# Interface edits in a minibinder against an ArsR family regulator

The target is an ArsR family transcriptional regulator from Actinomycetes, possibly a single domain of the full protein. Its site is a largely helical surface, where nonpolar side chains from near both ends of the sequence lie among polar ones.

Target sequence: MREISHPAVGDLRIVNVFHALSDPARLGIVARLLTEGEIACADFDLPFAKATRAHHFRVLRESGLIRVRWEGKHQYAAVREPDLEARFPGLADVIRQHQAEQT

Starting binder, 67 residues: MTEAERREMERHIRLLLRLALRQARTDKAAAREMFEYSREKVRSAGGDEEFRRRMDELVDEYEERIR

This is the structural model for those sequences.
Amino acid sequence: MREISHPAVGDLRIVNVFHALSDPARLGIVARLLTEGEIACADFDLPFAKATRAHHFRVLRESGLIRVRWEGKHQYAAVREPDLEARFPGLADVIRQHQAEQT
Amino acid sequence: MTEAERREMERHIRLLLRLALRQARTDKAAAREMFEYSREKVRSAGGDEEFRRRMDELVDEYEERIR
């Protein structure tokens, strides 16, 4: 199983998180993960080619917003909520409030 | 750009600005970087000059709140 690299909590930068969230598709992915918890990456019903989808997950992972792990042949994603709260207090709450206003 | 696309872009810009305001409570320098990123996002967006001007004004309004 390949090891998946994630930035250390101390290396998280707000501008990288901001860039990752500046795309509506990535925002939607994060918002769903905040609502439902850990989800298999394949279970996202995204209207994009596989390469574009992989890019979005890579940007999210490299920003520190999500953690990805292998389980068998499948990758599972979850928001790194405790780490984000430690480094950027209230950030997940803003995202939740924004998405609640969309429904 | 359609009206629906303009509304969605504006909604997204407002998210970015809310995030910047939250960060300004603890790190105004980071918040200023986030406001500048939002301006760049507006500059690269589609739409006409009027839409971009309104979005720039919106960014300015939010940034003034951290003074």
């Amino acid at each position: 199983m390949r090891e998946i690299s994630h930035p250390a909590v101390g290396d998280l930068r707000i501008v990288n998180v901001f860039h990752a969230l500046s795309d509506p598709a990535r925002l939607g992915i994060v918002a769903r993960l905040l609502t439902e918890g850990e989800i298999a990456c394949a279970d996202f019903d995204l209207p994009f080619a596989k390469a574009t989808r992989a890019h979005h997950f890579r940007v999210l992972r490299e920003s520190g917003l999500i953690r990805v792990r292998w389980e068998g042949k499948h990758q599972y994603a979850a928001v790194r909520e405790p780490d984000l709260e430690a480094r950027f207090p209230g950030l997940a709450d803003v995202i939740r409030q924004h998405q609640a206003e969309q429904t | 750009m359609t009206e629906a696309e303009r509304r969605e872009m504006e909604r997204h810009i407002r998210l970015l600005l809310r995030l910047a305001l939250r960060q300004a409570r603890t790190d105004k320098a980071a918040a200023r970087e986030m406001f500048e990123y939002s301006r760049e996002k507006v500059r690269s967006a589609g739409g006409d000059e009027e839409f971009r001007r309104r979005m720039d004004e919106l960014v300015d309004e939010y940034e003034e709140r951290i003074r």

Binder helix 1 runs past target Phe18, Ser22, Leu27, Val94 and His98, while helix 2 meets target Ile14, Val15, Phe18, His19 and Ser22. Nothing is measured in a laboratory: the structures are computed, and each effect is judged from the predicted interface. Every trial edits the incumbent, the best binder so far, and is compared with it.

## The surface around target Phe18 and Ser22

Trial 1. Think of p.Leu16Met/p.Gln23Asn as a predicted downgrade to binding. In helix 1, Met16 keeps the leucine's packing against target Phe18 and Ser22 and adds Leu21, while the shorter Asn23 holds target Ile14 but loses Phe88. Binder Arg22 also leaves target Val94, and binder Tyr37 loses its hydrogen bond to target His19. Either edit could be responsible.

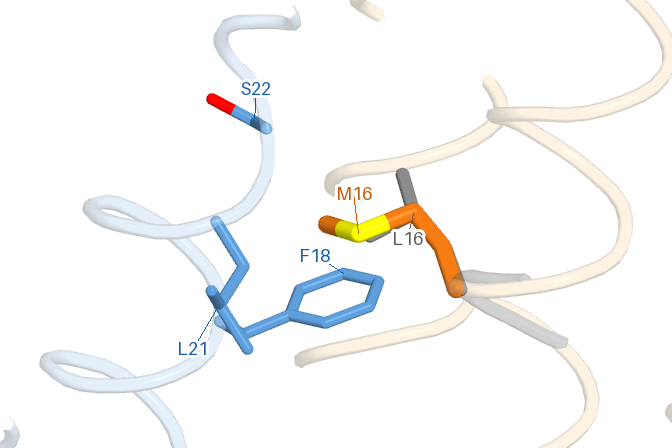
The p.Leu16Met edit beside target Phe18, Leu21 and Ser22, with the old side chain gray, the new one orange and target residues blue. Dashes in these pictures mark polar contacts in a single prediction; the description keeps to bonds found in a majority of the models.

Trial 2. For p.Lys41His, predicted affinity stays about level with the incumbent. In helix 2, histidine rests against target Ser22 as lysine does, but lacks its hydrogen bond to that residue's backbone. Binder Glu33 also loses touch with target Val15. Neither contact appears essential, and Lys41 stays.

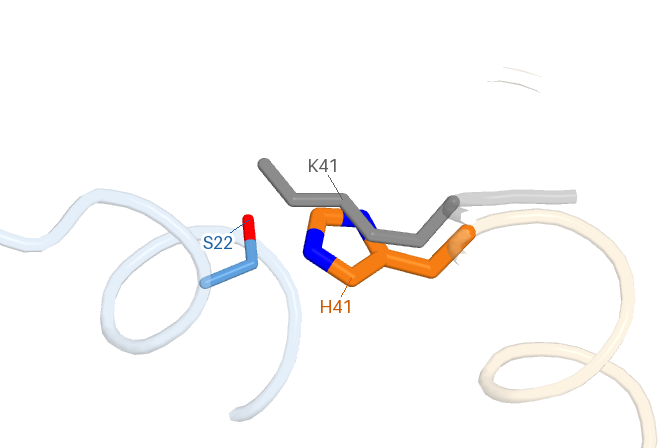
The p.Lys41His edit beside target Ser22.

Trial 3. The sequence containing p.Leu19His/p.Ala30Arg is predicted to bind far more loosely. The model cannot place it reliably, so its contacts are unknown. In the incumbent, Leu19 of helix 1 lies against target Phe18 and Val94, and Ala30 of helix 2 grazes target Ile14. A polar ring may suit that oily patch poorly, or arginine may crowd the space alanine occupies.

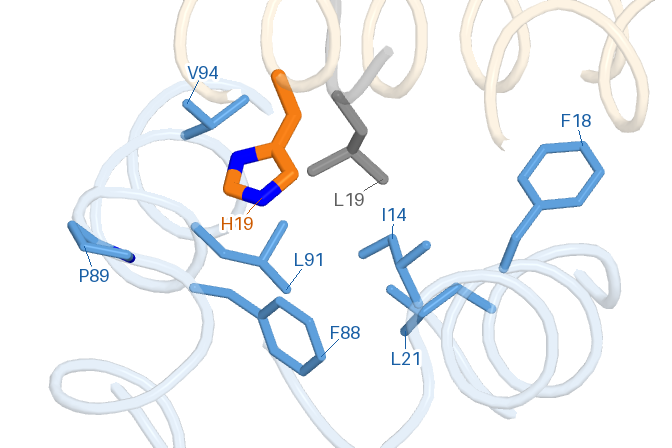
The p.Leu19His edit among target Phe18, Leu21, Leu91 and Val94.

Trial 4. Modelling p.His12Lys suggests much poorer binding. Binder His12, in helix 1, lies across target Ser22, Asp23, Pro24 and Leu27 and hydrogen-bonds to the backbone of Leu21 and Ser22. Lysine retains only the bond to Ser22. Binder Tyr37 also separates from target His19, and binder Glu33 from target Val15. A flexible, charged chain seems a poor substitute for a flat ring here.

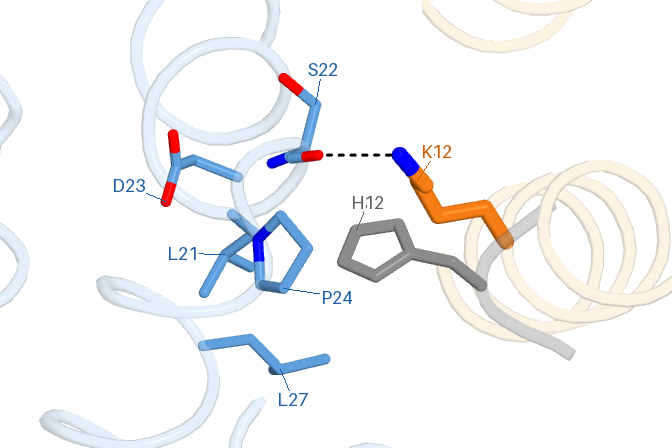
The p.His12Lys edit beside target Leu21, Ser22, Asp23, Pro24 and Leu27.

Trial 5. The p.His12Gly/p.Met34Glu variant is probably a looser binder than the incumbent. Gly12 makes no lasting contact, and Glu34 in helix 2 keeps target Phe18 but loses the methionine's contact with Ile14. Binder Glu8 and Ala20 newly reach target Pro24 and Phe18, respectively, while helix 2 loosens around target Val15 and Ser22. Both edits plausibly cost packing. The drop is smaller than with Lys12, so losing the ring may not be lysine's only problem.

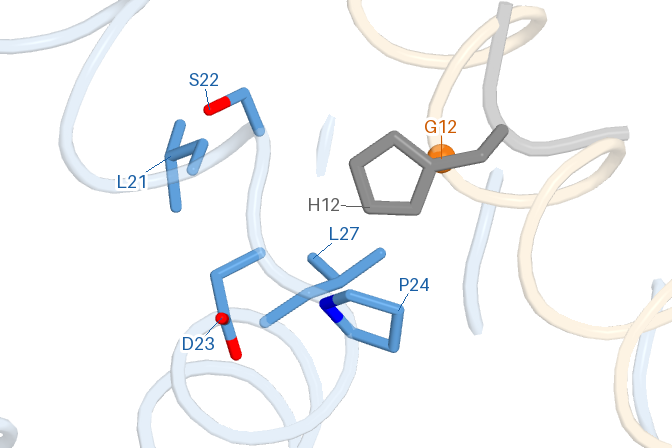
The p.His12Gly edit beside target Leu21, Ser22, Asp23, Pro24 and Leu27.

Trial 6. Given p.Leu19Gln/p.Tyr37Glu, the binder is expected to bind far worse. No dependable complex emerges. The incumbent's Tyr37, in helix 2, covers target Phe18, His19 and Ser22 and hydrogen-bonds to the latter two. Since binder Leu19 also touches Phe18, the edits put an amide and a charge beside the same aromatic ring, which is probably unfavorable, though their effects cannot be separated.

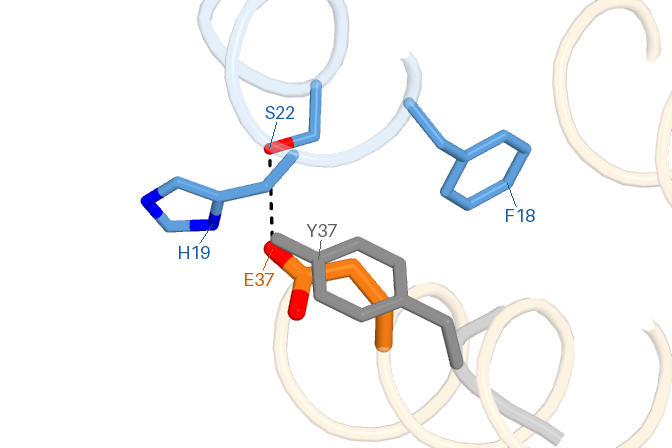
The p.Tyr37Glu edit beside target Phe18, His19 and Ser22.

Trial 7. Think of p.Leu16Ile/p.Tyr37His as a large predicted downgrade. The binding geometry is too uncertain to read. Both original side chains lie against target Phe18 and Ser22. Isoleucine branches closer to the backbone than leucine, and histidine is smaller and more polar than tyrosine, so either might spoil the fit.

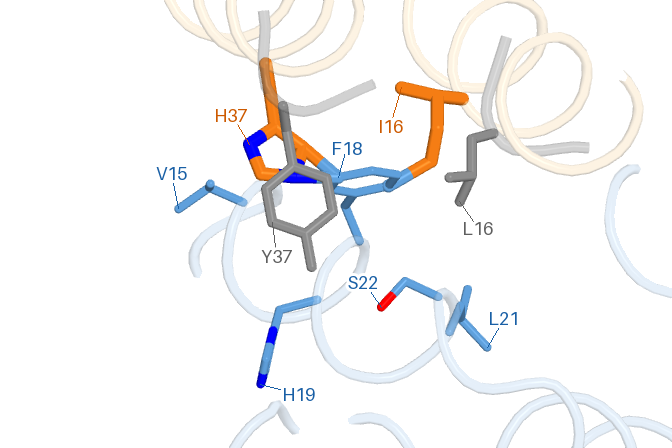
The p.Tyr37His and p.Leu16Ile edits near target Phe18, His19, Leu21 and Ser22.

Trial 8. For p.Arg18Pro/p.Leu19Ala, computed affinity falls sharply. No trustworthy arrangement is found. Proline cannot make binder Arg18's salt bridge to target Glu101 and tends to disrupt helices, while alanine offers little of Leu19's bulk to target Phe18 and Val94. Either could account for the loss.

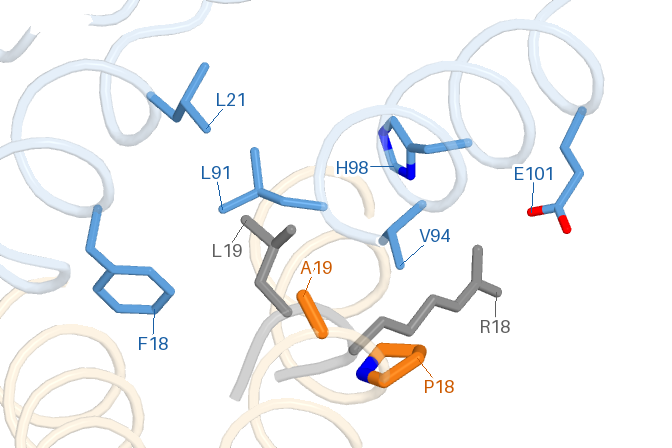
The p.Leu19Ala and p.Arg18Pro edits, laid onto the earlier design's pose, near target Phe18, Val94, His98 and Glu101.

## Helix 1 and the target's C-terminal region

Trial 9. The sequence containing p.Arg11Lys is predicted to bind about as tightly as the incumbent. Binder Arg11 touches and hydrogen-bonds to target Gln102, whereas lysine only brushes His98 and Gln102. That bond apparently contributes little, and the edit is not kept.

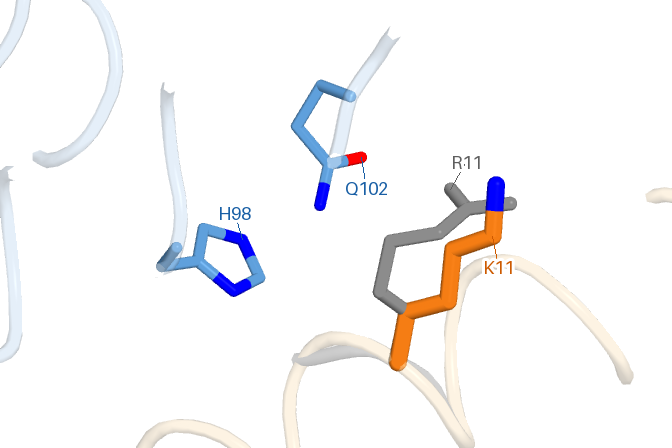
The p.Arg11Lys edit beside target His98 and Gln102.

Trial 10. Modelling p.Leu16Ile/p.Arg18Ile suggests far poorer binding. The variant has no credible placement on the target. Ile18 cannot pair with target Glu101, and Ile16 alters the shape presented to target Phe18 and Ser22. Sharing Ile16 with trial 7 casts suspicion on that edit without isolating it.

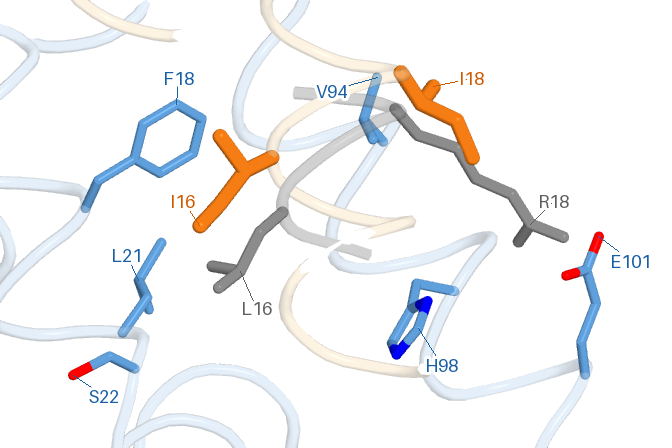
The p.Arg18Ile and p.Leu16Ile edits near target Phe18, Ser22, His98 and Glu101.

Trial 11. The p.Leu15Ile/p.Leu16His variant is probably looser than the incumbent. Like leucine, binder Ile15 meets target Leu27 and His98. Binder His16 preserves contact with target Phe18 and Ser22 and adds a hydrogen bond to the Leu21 backbone, while binder His12 slips off target Ser22. These modest changes do not clearly explain the decline, although burying a polar ring could carry a cost.

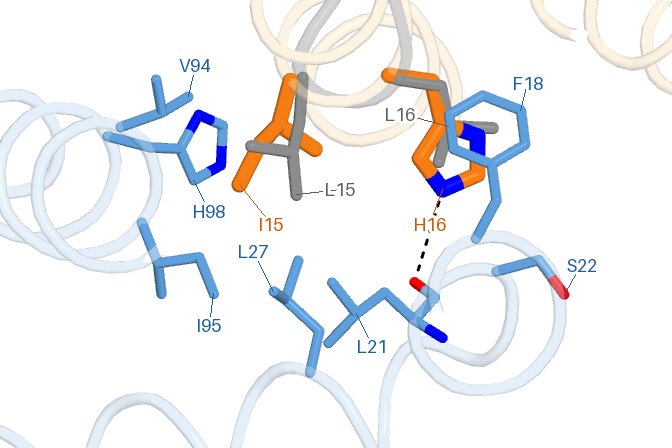
The p.Leu15Ile and p.Leu16His edits near target Phe18, Leu21, Ser22, Leu27 and His98.

Trial 12. Given p.Arg22His, the binder is predicted to bind better. Binder His22 keeps the arginine's packing on target Gly90 and Val94 and adds a hydrogen bond to the backbone of Pro89, in a loop. Elsewhere, binder Arg11 gains a bond to target Gln99, and binder His12 loses target Leu27. The benefit could come from the new bonding or from removing a long, charged side chain. This variant becomes the incumbent.

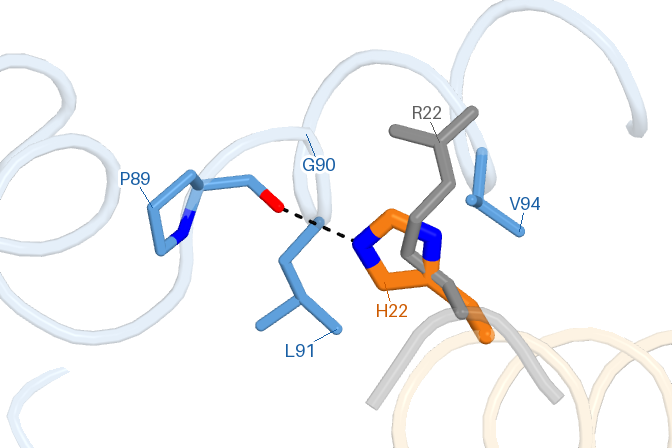
The p.Arg22His edit beside target Pro89, Gly90, Leu91 and Val94.

Trial 13. Think of p.Arg11Ser/p.Leu15Phe as a predicted upgrade. Binder Phe15 extends the leucine's contacts with target Leu27 and His98 to Leu21, Val94 and Ile95. Binder Ser11 hydrogen-bonds to target Gln102, giving up the arginine's contacts with His98 and Gln99. Binder Arg18 also leaves target His98, and binder Glu33 leaves target Val15. Fuller occupation of a nonpolar hollow is a plausible explanation, but neither edit is tested alone. Both are carried forward.

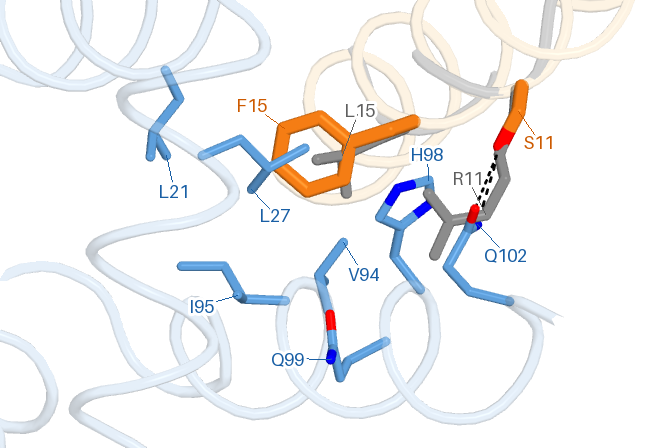
The p.Leu15Phe and p.Arg11Ser edits among target Leu21, Leu27, Val94, Ile95, His98 and Gln102.

## Helix 2, helix 1 and the margins of the site

Trial 14. For p.Arg32His/p.Tyr37Met, predicted affinity rises. Binder position 32, in helix 2, has no sustained target contact with either residue. Binder Met37 gives up the tyrosine's packing and hydrogen bond at target Ser22, keeps Phe18 and His19, and reaches Val15, which binder Glu33 also regains. A flexible, nonpolar chain may fit this surface better, though an indirect contribution from His32 remains possible. Both edits enter the incumbent.

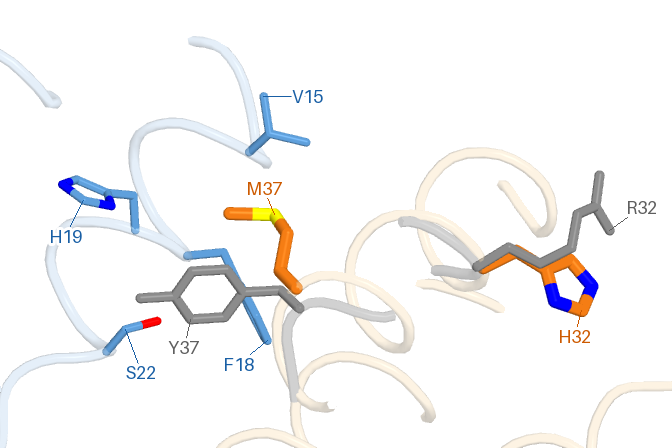
The p.Tyr37Met and p.Arg32His edits, with target Val15, Phe18, His19 and Ser22.

Trial 15. The sequence containing p.His12Phe/p.Phe15Leu is expected to bind with roughly unchanged tightness. Binder Phe12 loses the hydrogen bond to target Leu21, but covers Ser22, Asp23 and Pro24 and adds Leu27. Binder Leu15 withdraws to target Leu27 and His98. Binder Ser11 and Arg18 gain contact with target His98, while binder Met37 loses target Val15. Gains and losses may cancel, and a ring at position 12 may matter more than its hydrogen bond. The incumbent stands.

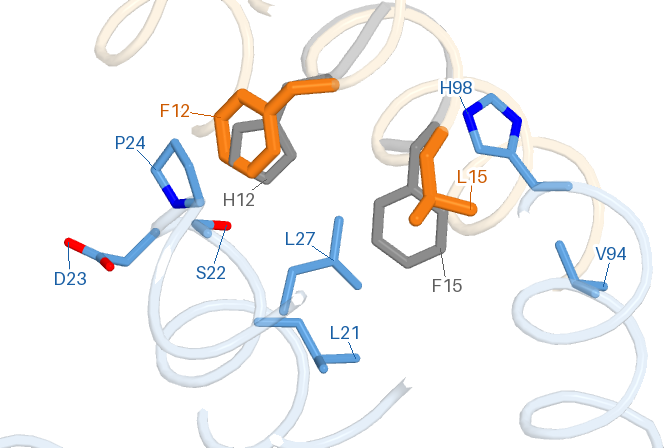
The p.His12Phe and p.Phe15Leu edits near target Leu21, Ser22, Pro24, Leu27, Val94 and His98.

Trial 16. Modelling p.Glu33Gln/p.Glu61Arg suggests essentially unchanged binding. Binder Gln33 leans on target Val15 as glutamate does, so this contact seems not to need a charge. Binder position 61, in helix 3, makes no stable contact before or after. Neither edit is retained.

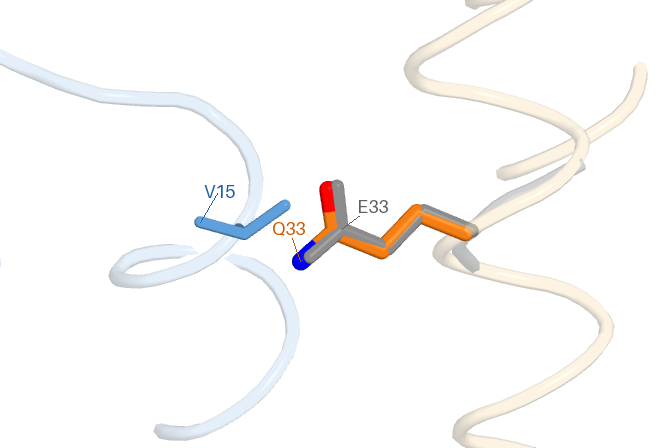
The p.Glu33Gln edit beside target Val15.

Trial 17. The p.Gly47Ala/p.Asp56Leu variant is probably indistinguishable from the incumbent in binding. Binder position 47 lies in a loop and position 56 in helix 3. Neither engages the target steadily in either design, which fits the outcome, and both edits are dropped.

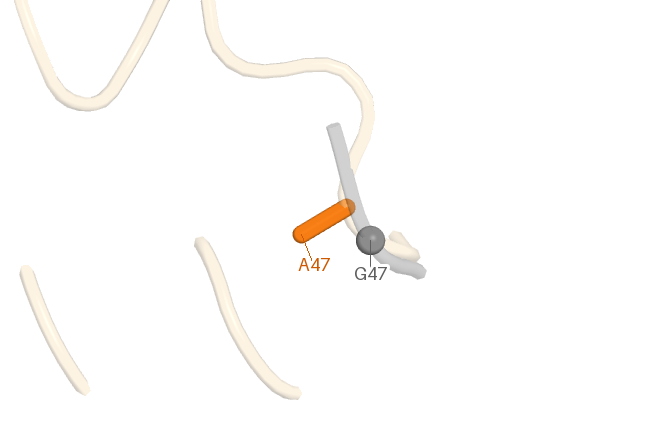
The p.Gly47Ala edit, with no target residue close enough to be drawn.

Trial 18. Given p.His22Ser, the binder will likely bind much as before. Binder Ser22 only grazes target Val94, losing the histidine's bond to Pro89 and its packing on Gly90. Binder Leu19 and Met37 also lose target Val94 and Val15, respectively. The Pro89 bond thus looks dispensable, and the gain in trial 12 may owe more to removing arginine. His22 stays.

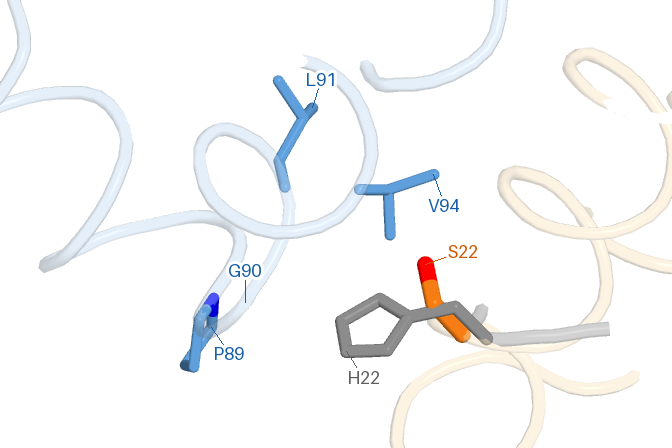
The p.His22Ser edit beside target Pro89, Gly90, Leu91 and Val94.

## The interface as a whole

The best design is that of trial 14, carrying p.Arg11Ser/p.Leu15Phe/p.Arg22His/p.Arg32His/p.Tyr37Met. It is predicted to bind far better than the starting binder, and its interface is modelled with confidence.

Final binder: MTEAERREMESHIRFLLRLALHQARTDKAAAHEMFEMSREKVRSAGGDEEFRRRMDELVDEYEERIR

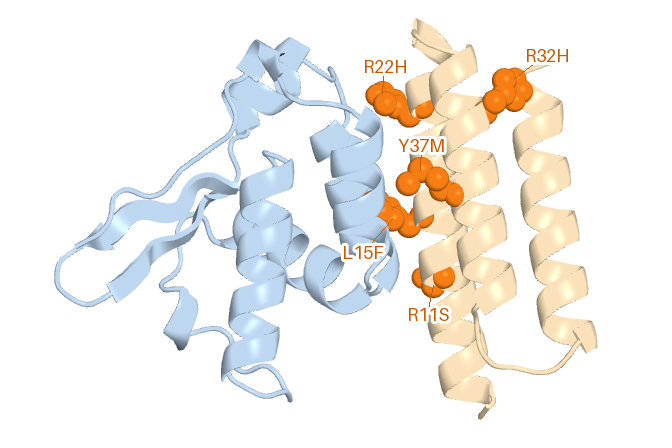
The whole final complex, with the target pale blue, the binder pale orange and the side chains that differ from the start as orange spheres.

The predictions favor nonpolar cover for target Phe18, supplied by binder Leu16, Leu19, Met34 and Met37. Every variant replacing either leucine fares worse, although each carries a second edit. At binder position 12 they favor a ring over target Ser22, Asp23 and Pro24: histidine, or possibly phenylalanine. At position 15, phenylalanine reaches furthest among target Leu21, Leu27, Val94, Ile95 and His98, though its separate benefit is unproven. At position 22, histidine outperforms arginine, and serine does about as well as histidine.

Binder Arg18, paired with target Glu101, seems worth keeping, with the caveat that it is never changed alone. Positions 11, 33 and 41 tolerate the polar replacements tried, and the hydrogen bonds at 11 and 41 appear optional. The predictions argue most directly against lysine at position 12. On the evidence of paired edits, they also discourage glycine there, isoleucine at 16, proline within helix 1, and small, polar or charged replacements in the cover over target Phe18.